The target is a threonyl/alanyl tRNA synthetase SAD domain-containing protein from Bacteroidales: METNIEINKPSPKFQDVSIAPMHTCEHIINRTMINLFGCGRSVSAHIEKKKSKLDYALESAPTEEDVKRLEETVNAVIAQGLDVSTEFITQEEAQGRFDLKRLPDDASETVRVVKVGNYDECLCLGTHVKNTSEIGTFKVISHDWNEEAKRWRMRFKLVAP

The starting binder is a nanobody: EVQLVESGGRLVRTGGSLRLSCAASGDISNINLMGWFRQAPGKEREVVAEILIGLGVTWHADFVKGRFTISRDNAKNTVYLQMNSLKPEDTAVYYCAARSVDNRTRNFQHWGQGTQVTVSS

Folding the sequences together gives this model.
């Protein structure tokens, strides 16, 4: 078994516990988008305390029914009260499990995996809640579609539990 | 390859109930979403209900909410559609469908041959 050489530490920006519910919700939204709509994870994200936005590359604009379904499904997942855990593995161990193209060029040889129950796992350095019951209620505020770019932007907030 | 076999379609009276089954077999480890669709003669195929494999989170089309329920036997690779308060408008061929993870499309790739449900007045 290889010895861990270095553990990634969150940047100061990602150490702000006040945005942890938003960060964990982002992971749930990403997995839900993949599961329901067959797209990838967000291509751009701005995660903040009061409201956040995510951009997705899609083949067509989501309908209002799609957005309603996203909202309902994310909240159903949150309501299951899933444990959130972290694991540190080497980049070698991460090969084949995760897309390492998104890592910065200066990433350490160990990477951090965040797991939301058995629903999602991905590489992330951000601060997260310990259980999804801490997230509150996901609400879509607005969204827009850029037909030329095939890009969907969704803005959301969390209503405290 | 993935195989989906529906069963349970038959003639029932208005107000009756019926349970459809869909057995999945083959290389199913990559299936993340399953659902029921229906198609009446001369109409486009429409989604009835879907279920996320794993957590079991379900979704139902508005026209069947309160009447139809999708469910899954976690120990078996079988998905069900419980159909209550049936109406003549529910007459259609019902299809089971499945979608693989990482297919980069919202389209379902695997389809059963369908089972006929007929609701008489």
């Amino acid at each position: 078994m290889e010895t861990n050489i270095e553990i990634n530490k969150p940047s100061p920006k990602f150490q702000d516990v006040s945005i942890a519910p938003m960060h964990t919700c982002e992971h749930i939204i990403n997995r839900t988008m993949i599961n329901l709509f067959g797209c990838g994870r967000s291509v751009s994200a701005h995660i903040e305390k009061k409201k956040s936005k995510l951009d997705y590359a899609l083949e067509s604009a989501p309908t209002e029914e799609d957005v309603k379904r996203l909202e309902e499904t994310v909240n159903a997942v949150i309501a299951q009260g899933l444990d959130v855990s972290t694991e540190f593995i080497t980049q070698e161990e991460a090969q084949g499990r995760f897309d390492l193209k998104r890592l910065p060029d200066d990433a350490s040889e160990t990477v951090r995996v965040v797991k939301v129950g058995n629903y999602d796992e991905c590489l992330c350095l951000g601060t997260h809640v310990k259980n999804t019951s801490e997230i509150g209620t996901f609400k879509v505020i607005s969204h827009d579609w850029n037909e030329e770019a095939k890009r969907w932007r969704m803005r959301f907030k969390l209503v405290a539990p | 390859e993935v195989q989906l076999v529906e069963s349970g379609g038959r003639l029932v009276r208005t107000g009756g109930s019926l349970r459809l089954s869909c057995a999945a077999s083959g290389d199913i480890s990559n299936i993340n979403l399953m659902g029921w669709f229906r198609q009446a003669p001369g109409k486009e195929r429409e989604v009835v209900a879907e279920i996320l494999i794993g957590l079991g989170v379900t979704w139902h089309a508005d026209f069947v909410k309160g009447r139809f329920t999708i469910s899954r036997d976690n120990a078996k690779n079988t998905v069900y559609l419980q159909m209550n308060s049936l109406k003549p408008e529910d007459t259609a061929v019902y299809y089971c469908a499945a979608r693989s993870v990482d297919n980069r499309t919202r389209n379902f790739q695997h389809w059963g041959q369908g089972t006929q449900v007929t609701v008489s007045s």

The site is largely helical, with neighboring loops. Binder CDR2 covers a hydrophobic patch formed by target Ala76, Val77, Leu82 and Tyr119 and also meets target Arg69. CDR3 runs along target residues 34 to 38 and reaches target Asp66. Numbering is sequential along each chain, not by an antibody scheme. Every structure and effect on binding here is computed, not measured. The baseline is the best design so far.

## Trial 1

Can the binder take Leu33 to Asn, Arg99 to Ser and Arg106 to Phe without losing binding?

Result: No, predicted binding drops sharply, and the baseline stays. In the baseline, binder Arg99 hydrogen-bonds to the backbone of target Ile34, Asn35 and Leu36, Arg106 rests against target Phe37 and pairs with Asp66, and Leu33 only grazes the target. The variant cannot be placed reliably. Serine's short reach and phenylalanine's lack of charge are plausible causes.

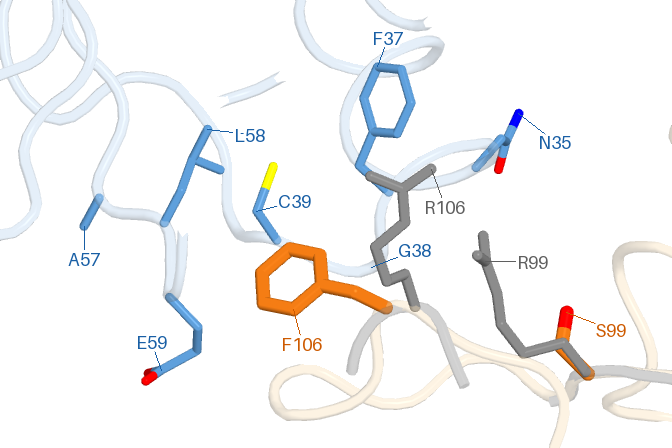
Arg106 to Phe and Arg99 to Ser, laid onto the earlier pose near target Asn35 and Phe37, with old side chains gray, new ones orange and target residues blue. Throughout, dashed lines are the polar contacts of just the one model drawn; the text goes by what most predictions agree on, which may be fewer bonds.

## Trial 2

Do Gly56 to Asp and Asn103 to Ser make this a weaker binder?

Result: No, a stronger one is predicted, and both replacements enter the baseline. Neither position holds a lasting contact with the target before or after, so the contacts do not explain the gain.

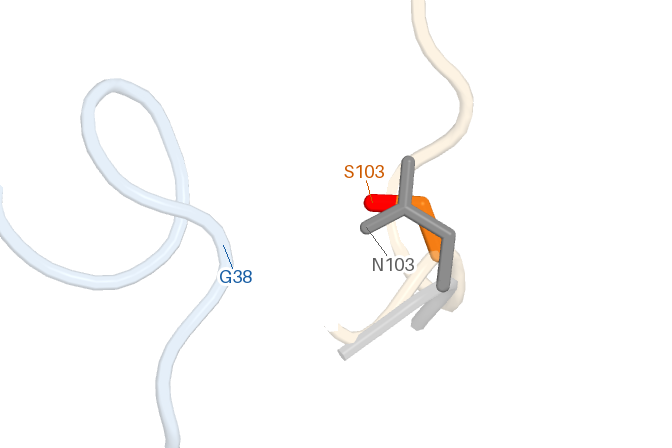
Asn103 to Ser, with target Gly38.

## Trial 3

What happens to binding when the binder carries Arg99 to Lys and Thr105 to Ser?

Result: Binding is predicted to deteriorate, so neither is kept. Binder Lys99 retains hydrogen bonds to the backbone of target Asn35 and Leu36 but loses arginine's packing against Leu36. Binder position 105 also loses its backbone hydrogen bond with target Gly38. Either loss could matter.

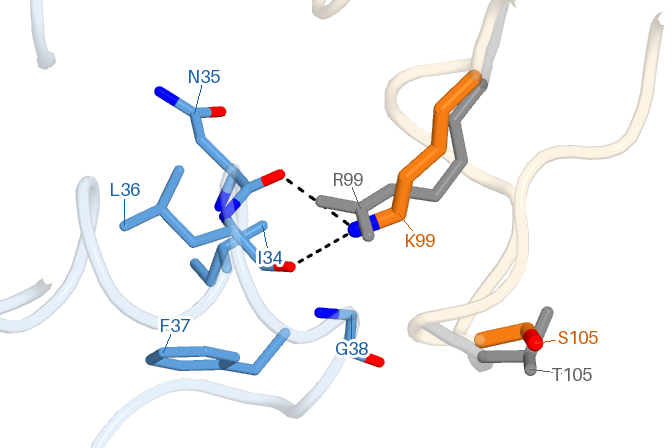
Arg99 to Lys and Thr105 to Ser, beside target residues 34 to 38.

## Trial 4

Is a binder with Leu55 to Phe, Arg99 to Lys and Arg106 to Thr an improvement?

Result: No, it is a large predicted regression, and the baseline stands. Binder Leu55 nestles among target Val77, Gln80, Leu82 and Tyr119, whereas Phe55 meets only Tyr119, suggesting that a ring fits poorly. CDR3 loses its hydrogen bonds to the target backbone and its salt bridge to target Asp66. New contacts from binder Asn32 and Trp59 apparently fail to compensate.

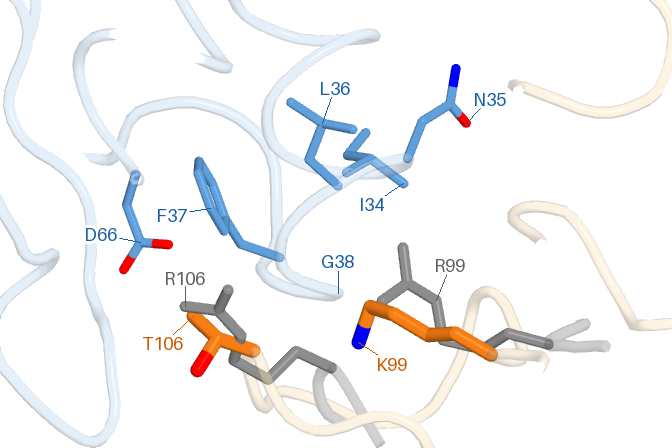
Arg99 to Lys and Arg106 to Thr, with target residues 34 to 38 and Asp66.

## Trial 5

Imagine the baseline with only Asn32 to Thr and Trp59 to Gln changed. How would its affinity compare?

Result: Predicted affinity is much lower, and both replacements are dropped. In the baseline, binder Asn32 hydrogen-bonds to target Asn35 and Trp59 lies against target Arg69. Losing the broad indole surface may hurt, but the variant has no dependable bound structure to inspect.

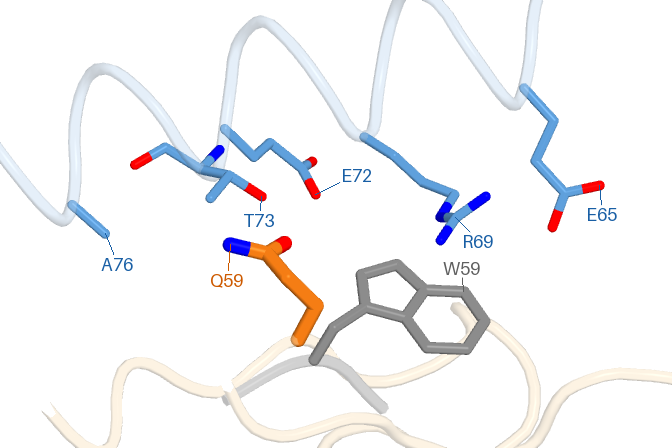
Trp59 to Gln, near target Glu65, Arg69 and Glu72.

## Trial 6

Can the binder take Glu50 to Pro and Arg106 to His without losing binding?

Result: No, binding is expected to fall steeply, leaving the baseline unchanged. The original side chains form two salt bridges, binder Glu50 with target Arg69 and binder Arg106 with target Asp66. No reliable pose emerges for the variant. Proline and mostly neutral histidine probably sustain neither bridge, and proline may also distort the backbone.

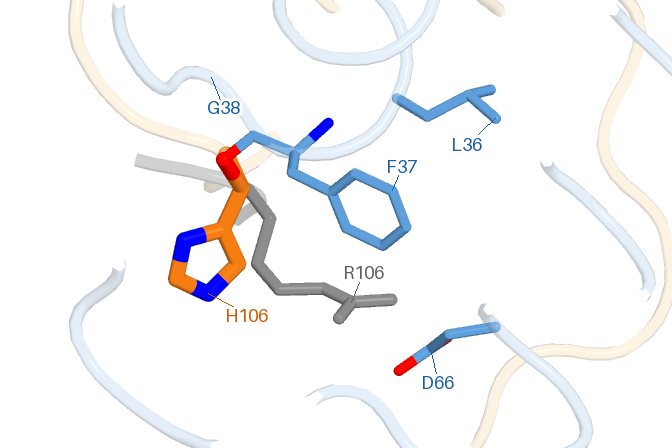
Arg106 to His, near target Phe37 and Asp66.

## Trial 7

Do Asn32 to Val, Arg104 to Lys and Thr105 to Ser weaken the binder?

Result: No, it is modelled as stronger, and all three are carried forward. Binder Val32 trades a hydrogen bond with target Asn35 for packing against it. Lys104 brushes target Gly38 as arginine does. Ser105 keeps the backbone bond with Gly38, so serine need not break it, despite trial 3. The new packing may help, but its share is not isolated.

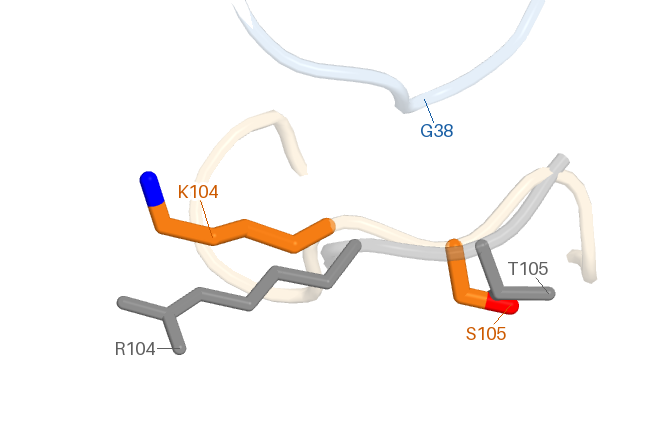
Thr105 to Ser and Arg104 to Lys, beside target Gly38.

## Trial 8

What happens when the binder carries Leu52 to Trp, Leu55 to His and Val57 to Asn?

Result: Predicted binding deteriorates greatly, and the baseline holds. The three aliphatic side chains cover much of the site, including target Leu36, Ala76, Val77 and Tyr119. The variant sits differently, with all three new residues against target Phe88. Added bulk and polarity probably spoil the original fit.

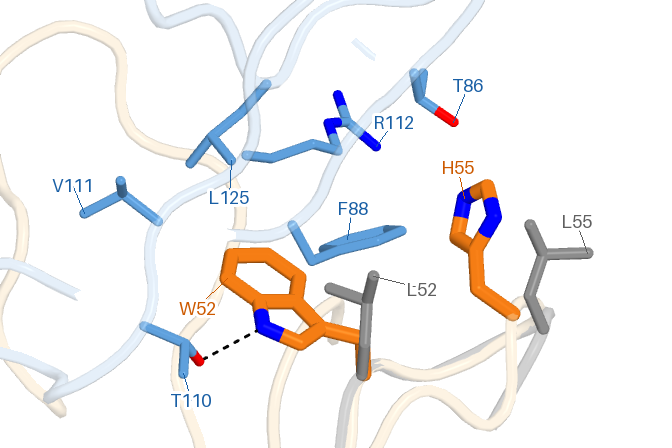
Leu52 to Trp and Leu55 to His near target Phe88 and Thr110, with the old binder laid onto the variant's pose.

## Trial 9

Does the variant with Arg99 to Ser, Ser105 to Gln and Arg106 to Ser improve binding?

Result: No, a regression is predicted, and none is adopted. Binder Ser99 loses hold of the target backbone, Gln105 lacks the bond with target Gly38, and Ser106 only skims target Phe37, without a bridge to Asp66. Serine seems too short to stand in for these arginines.

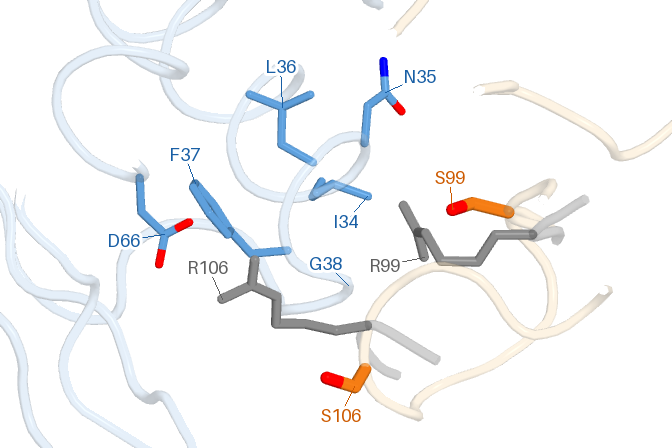
Arg99 to Ser and Arg106 to Ser, with target Asn35, Phe37 and Asp66.

## Trial 10

Suppose the binder differs from the baseline only by Leu33 to Val and Leu55 to Tyr. How does affinity compare?

Result: Computed affinity is far lower, so the baseline remains. Binder position 33 stays marginal. Tyr55 gains a hydrogen bond to the backbone of target Asn118 but gives up packing on Val77, Gln80 and Leu82. As with phenylalanine, the ring seems ill suited to this patch, and new polar contacts elsewhere do not rescue the variant.

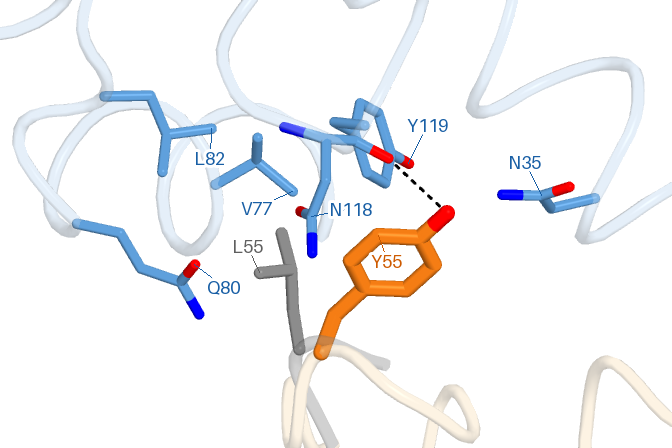
Leu55 to Tyr, among target Val77, Gln80, Leu82, Asn118 and Tyr119.

## Trial 11

Can Gly54 to Val and Val57 to Ile go into the binder without costing binding?

Result: Yes, binding is expected to improve, and both join the baseline. Binder Gly54 has no stable target contact, whereas Val54 lies against target Asn118 and Tyr119. Ile57 keeps target Ala76 and exchanges Thr73 for Val77. Together, these modestly larger aliphatic side chains probably cover the hydrophobic patch more fully.

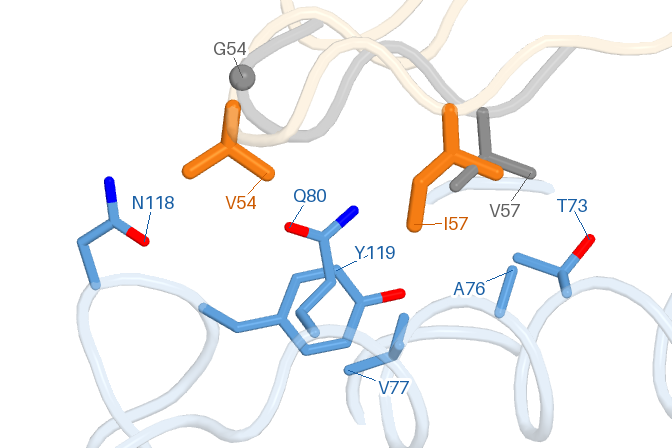
Val57 to Ile and Gly54 to Val, with target Ala76, Val77, Asn118 and Tyr119.

## Trial 12

Do Val101 to Ala and Arg106 to Ala make this a weaker binder?

Result: Yes, it is predicted to be weaker and is set aside. Binder position 101 makes only glancing contact either way. Ala106 still touches target Phe37 and adds a backbone hydrogen bond with it, but cannot pair with Asp66. The missing salt bridge is the likelier cause.

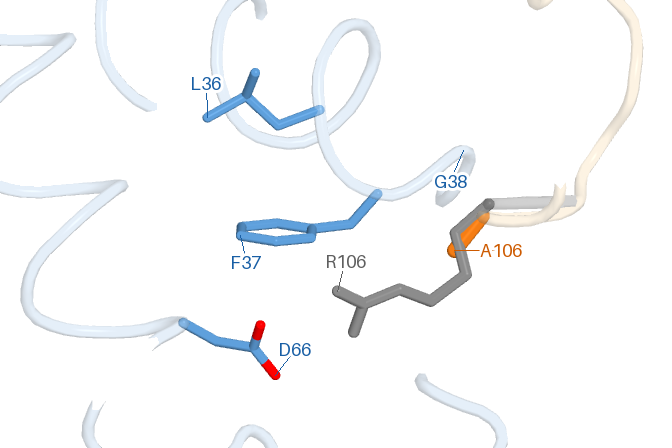
Arg106 to Ala, near target Phe37 and Asp66.

## Trial 13

What happens when the binder carries Val101 to Ala, Arg106 to Ala and Gln109 to Asp?

Result: Modelled binding deteriorates, and the baseline stays. The bridge to target Asp66 is again absent. Binder position 109 does not engage the target as either glutamine or aspartate, and the extra replacement fails to recover the loss.

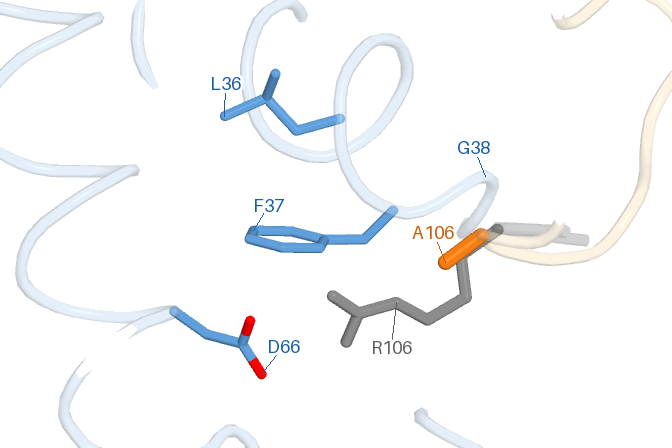
Arg106 to Ala, with target Leu36, Phe37, Gly38 and Asp66.

## Trial 14

Is the variant with Arg99 to Lys, Arg106 to Ala and Gln109 to Asp an improvement?

Result: No, predicted binding regresses, so nothing is carried forward. Binder Lys99 preserves the hydrogen bond to the backbone of target Asn35, and Ala106 stays against target Phe37. With binder Val101 intact this time, the lost bridge to target Asp66 looks like the common thread.

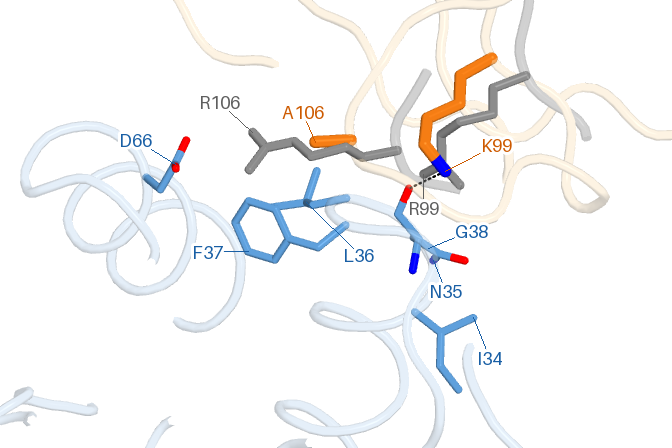
Arg99 to Lys and Arg106 to Ala, with target Asn35, Phe37 and Asp66.

## Trial 15

Imagine the baseline altered only by Val54 to Glu and Trp59 to Lys. How would its affinity compare?

Result: Predicted affinity is lower, and the baseline is retained. Binder Glu54 still meets target Asn118 and Tyr119, while Lys59 stays against target Arg69 and adds a salt bridge with Glu65. Binder Lys65 also no longer sits close to the like-charged target Lys68. These contacts do not explain the decline, though moving charged groups out of water at packing positions may be costly.

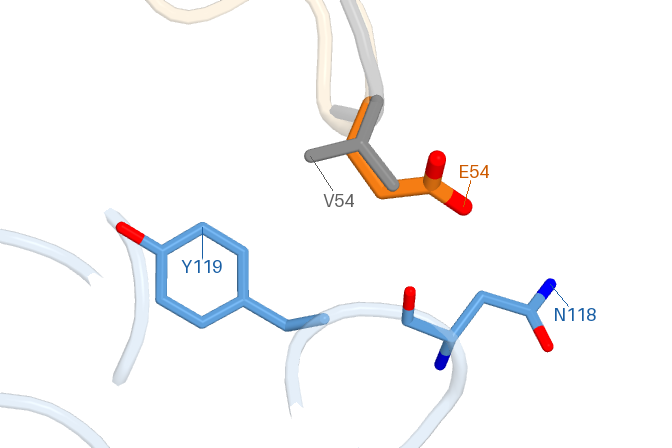
Val54 to Glu, beside target Asn118 and Tyr119.

## What the target wants

The best design overall comes from trial 11: EVQLVESGGRLVRTGGSLRLSCAASGDISNIVLMGWFRQAPGKEREVVAEILIVLDITWHADFVKGRFTISRDNAKNTVYLQMNSLKPEDTAVYYCAARSVDSKSRNFQHWGQGTQVTVSS

It carries Asn32 to Val, Gly54 to Val, Gly56 to Asp, Val57 to Ile, Asn103 to Ser, Arg104 to Lys and Thr105 to Ser. It is predicted to bind far better than the starting design, with a confidently modelled interface.

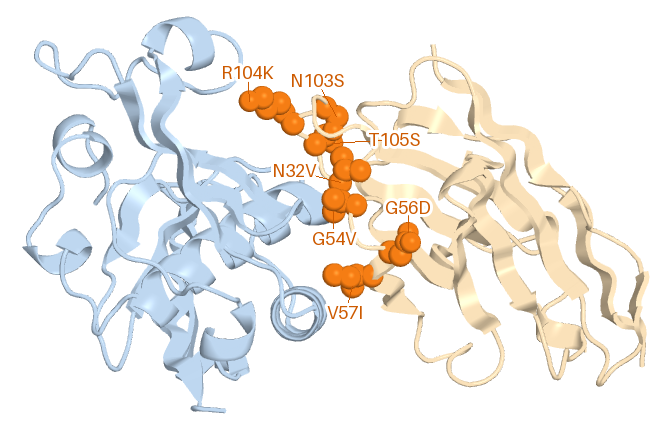
The final complex, with the target pale blue, the binder pale orange and side chains that differ from the start as orange spheres.

The predictions favor an aliphatic CDR2 face: binder Leu52 on target Asn35 and Leu36, and binder Val54, Leu55 and Ile57 across target Ala76, Val77, Leu82 and Tyr119. Beside it, they favor acidic Glu50 and aromatic Trp59 on the binder, both against target Arg69. In CDR3 they favor Arg99, a long hydrogen-bond donor that reaches the target backbone, and Arg106, which both packs against target Phe37 and pairs with Asp66.

The predictions disfavor rings at binder position 55, added bulk combined with polarity across CDR2, charges at 54 and 59, and loss of either salt bridge or either of those arginines. Because every trial combines replacements, these preferences for single positions remain inferences.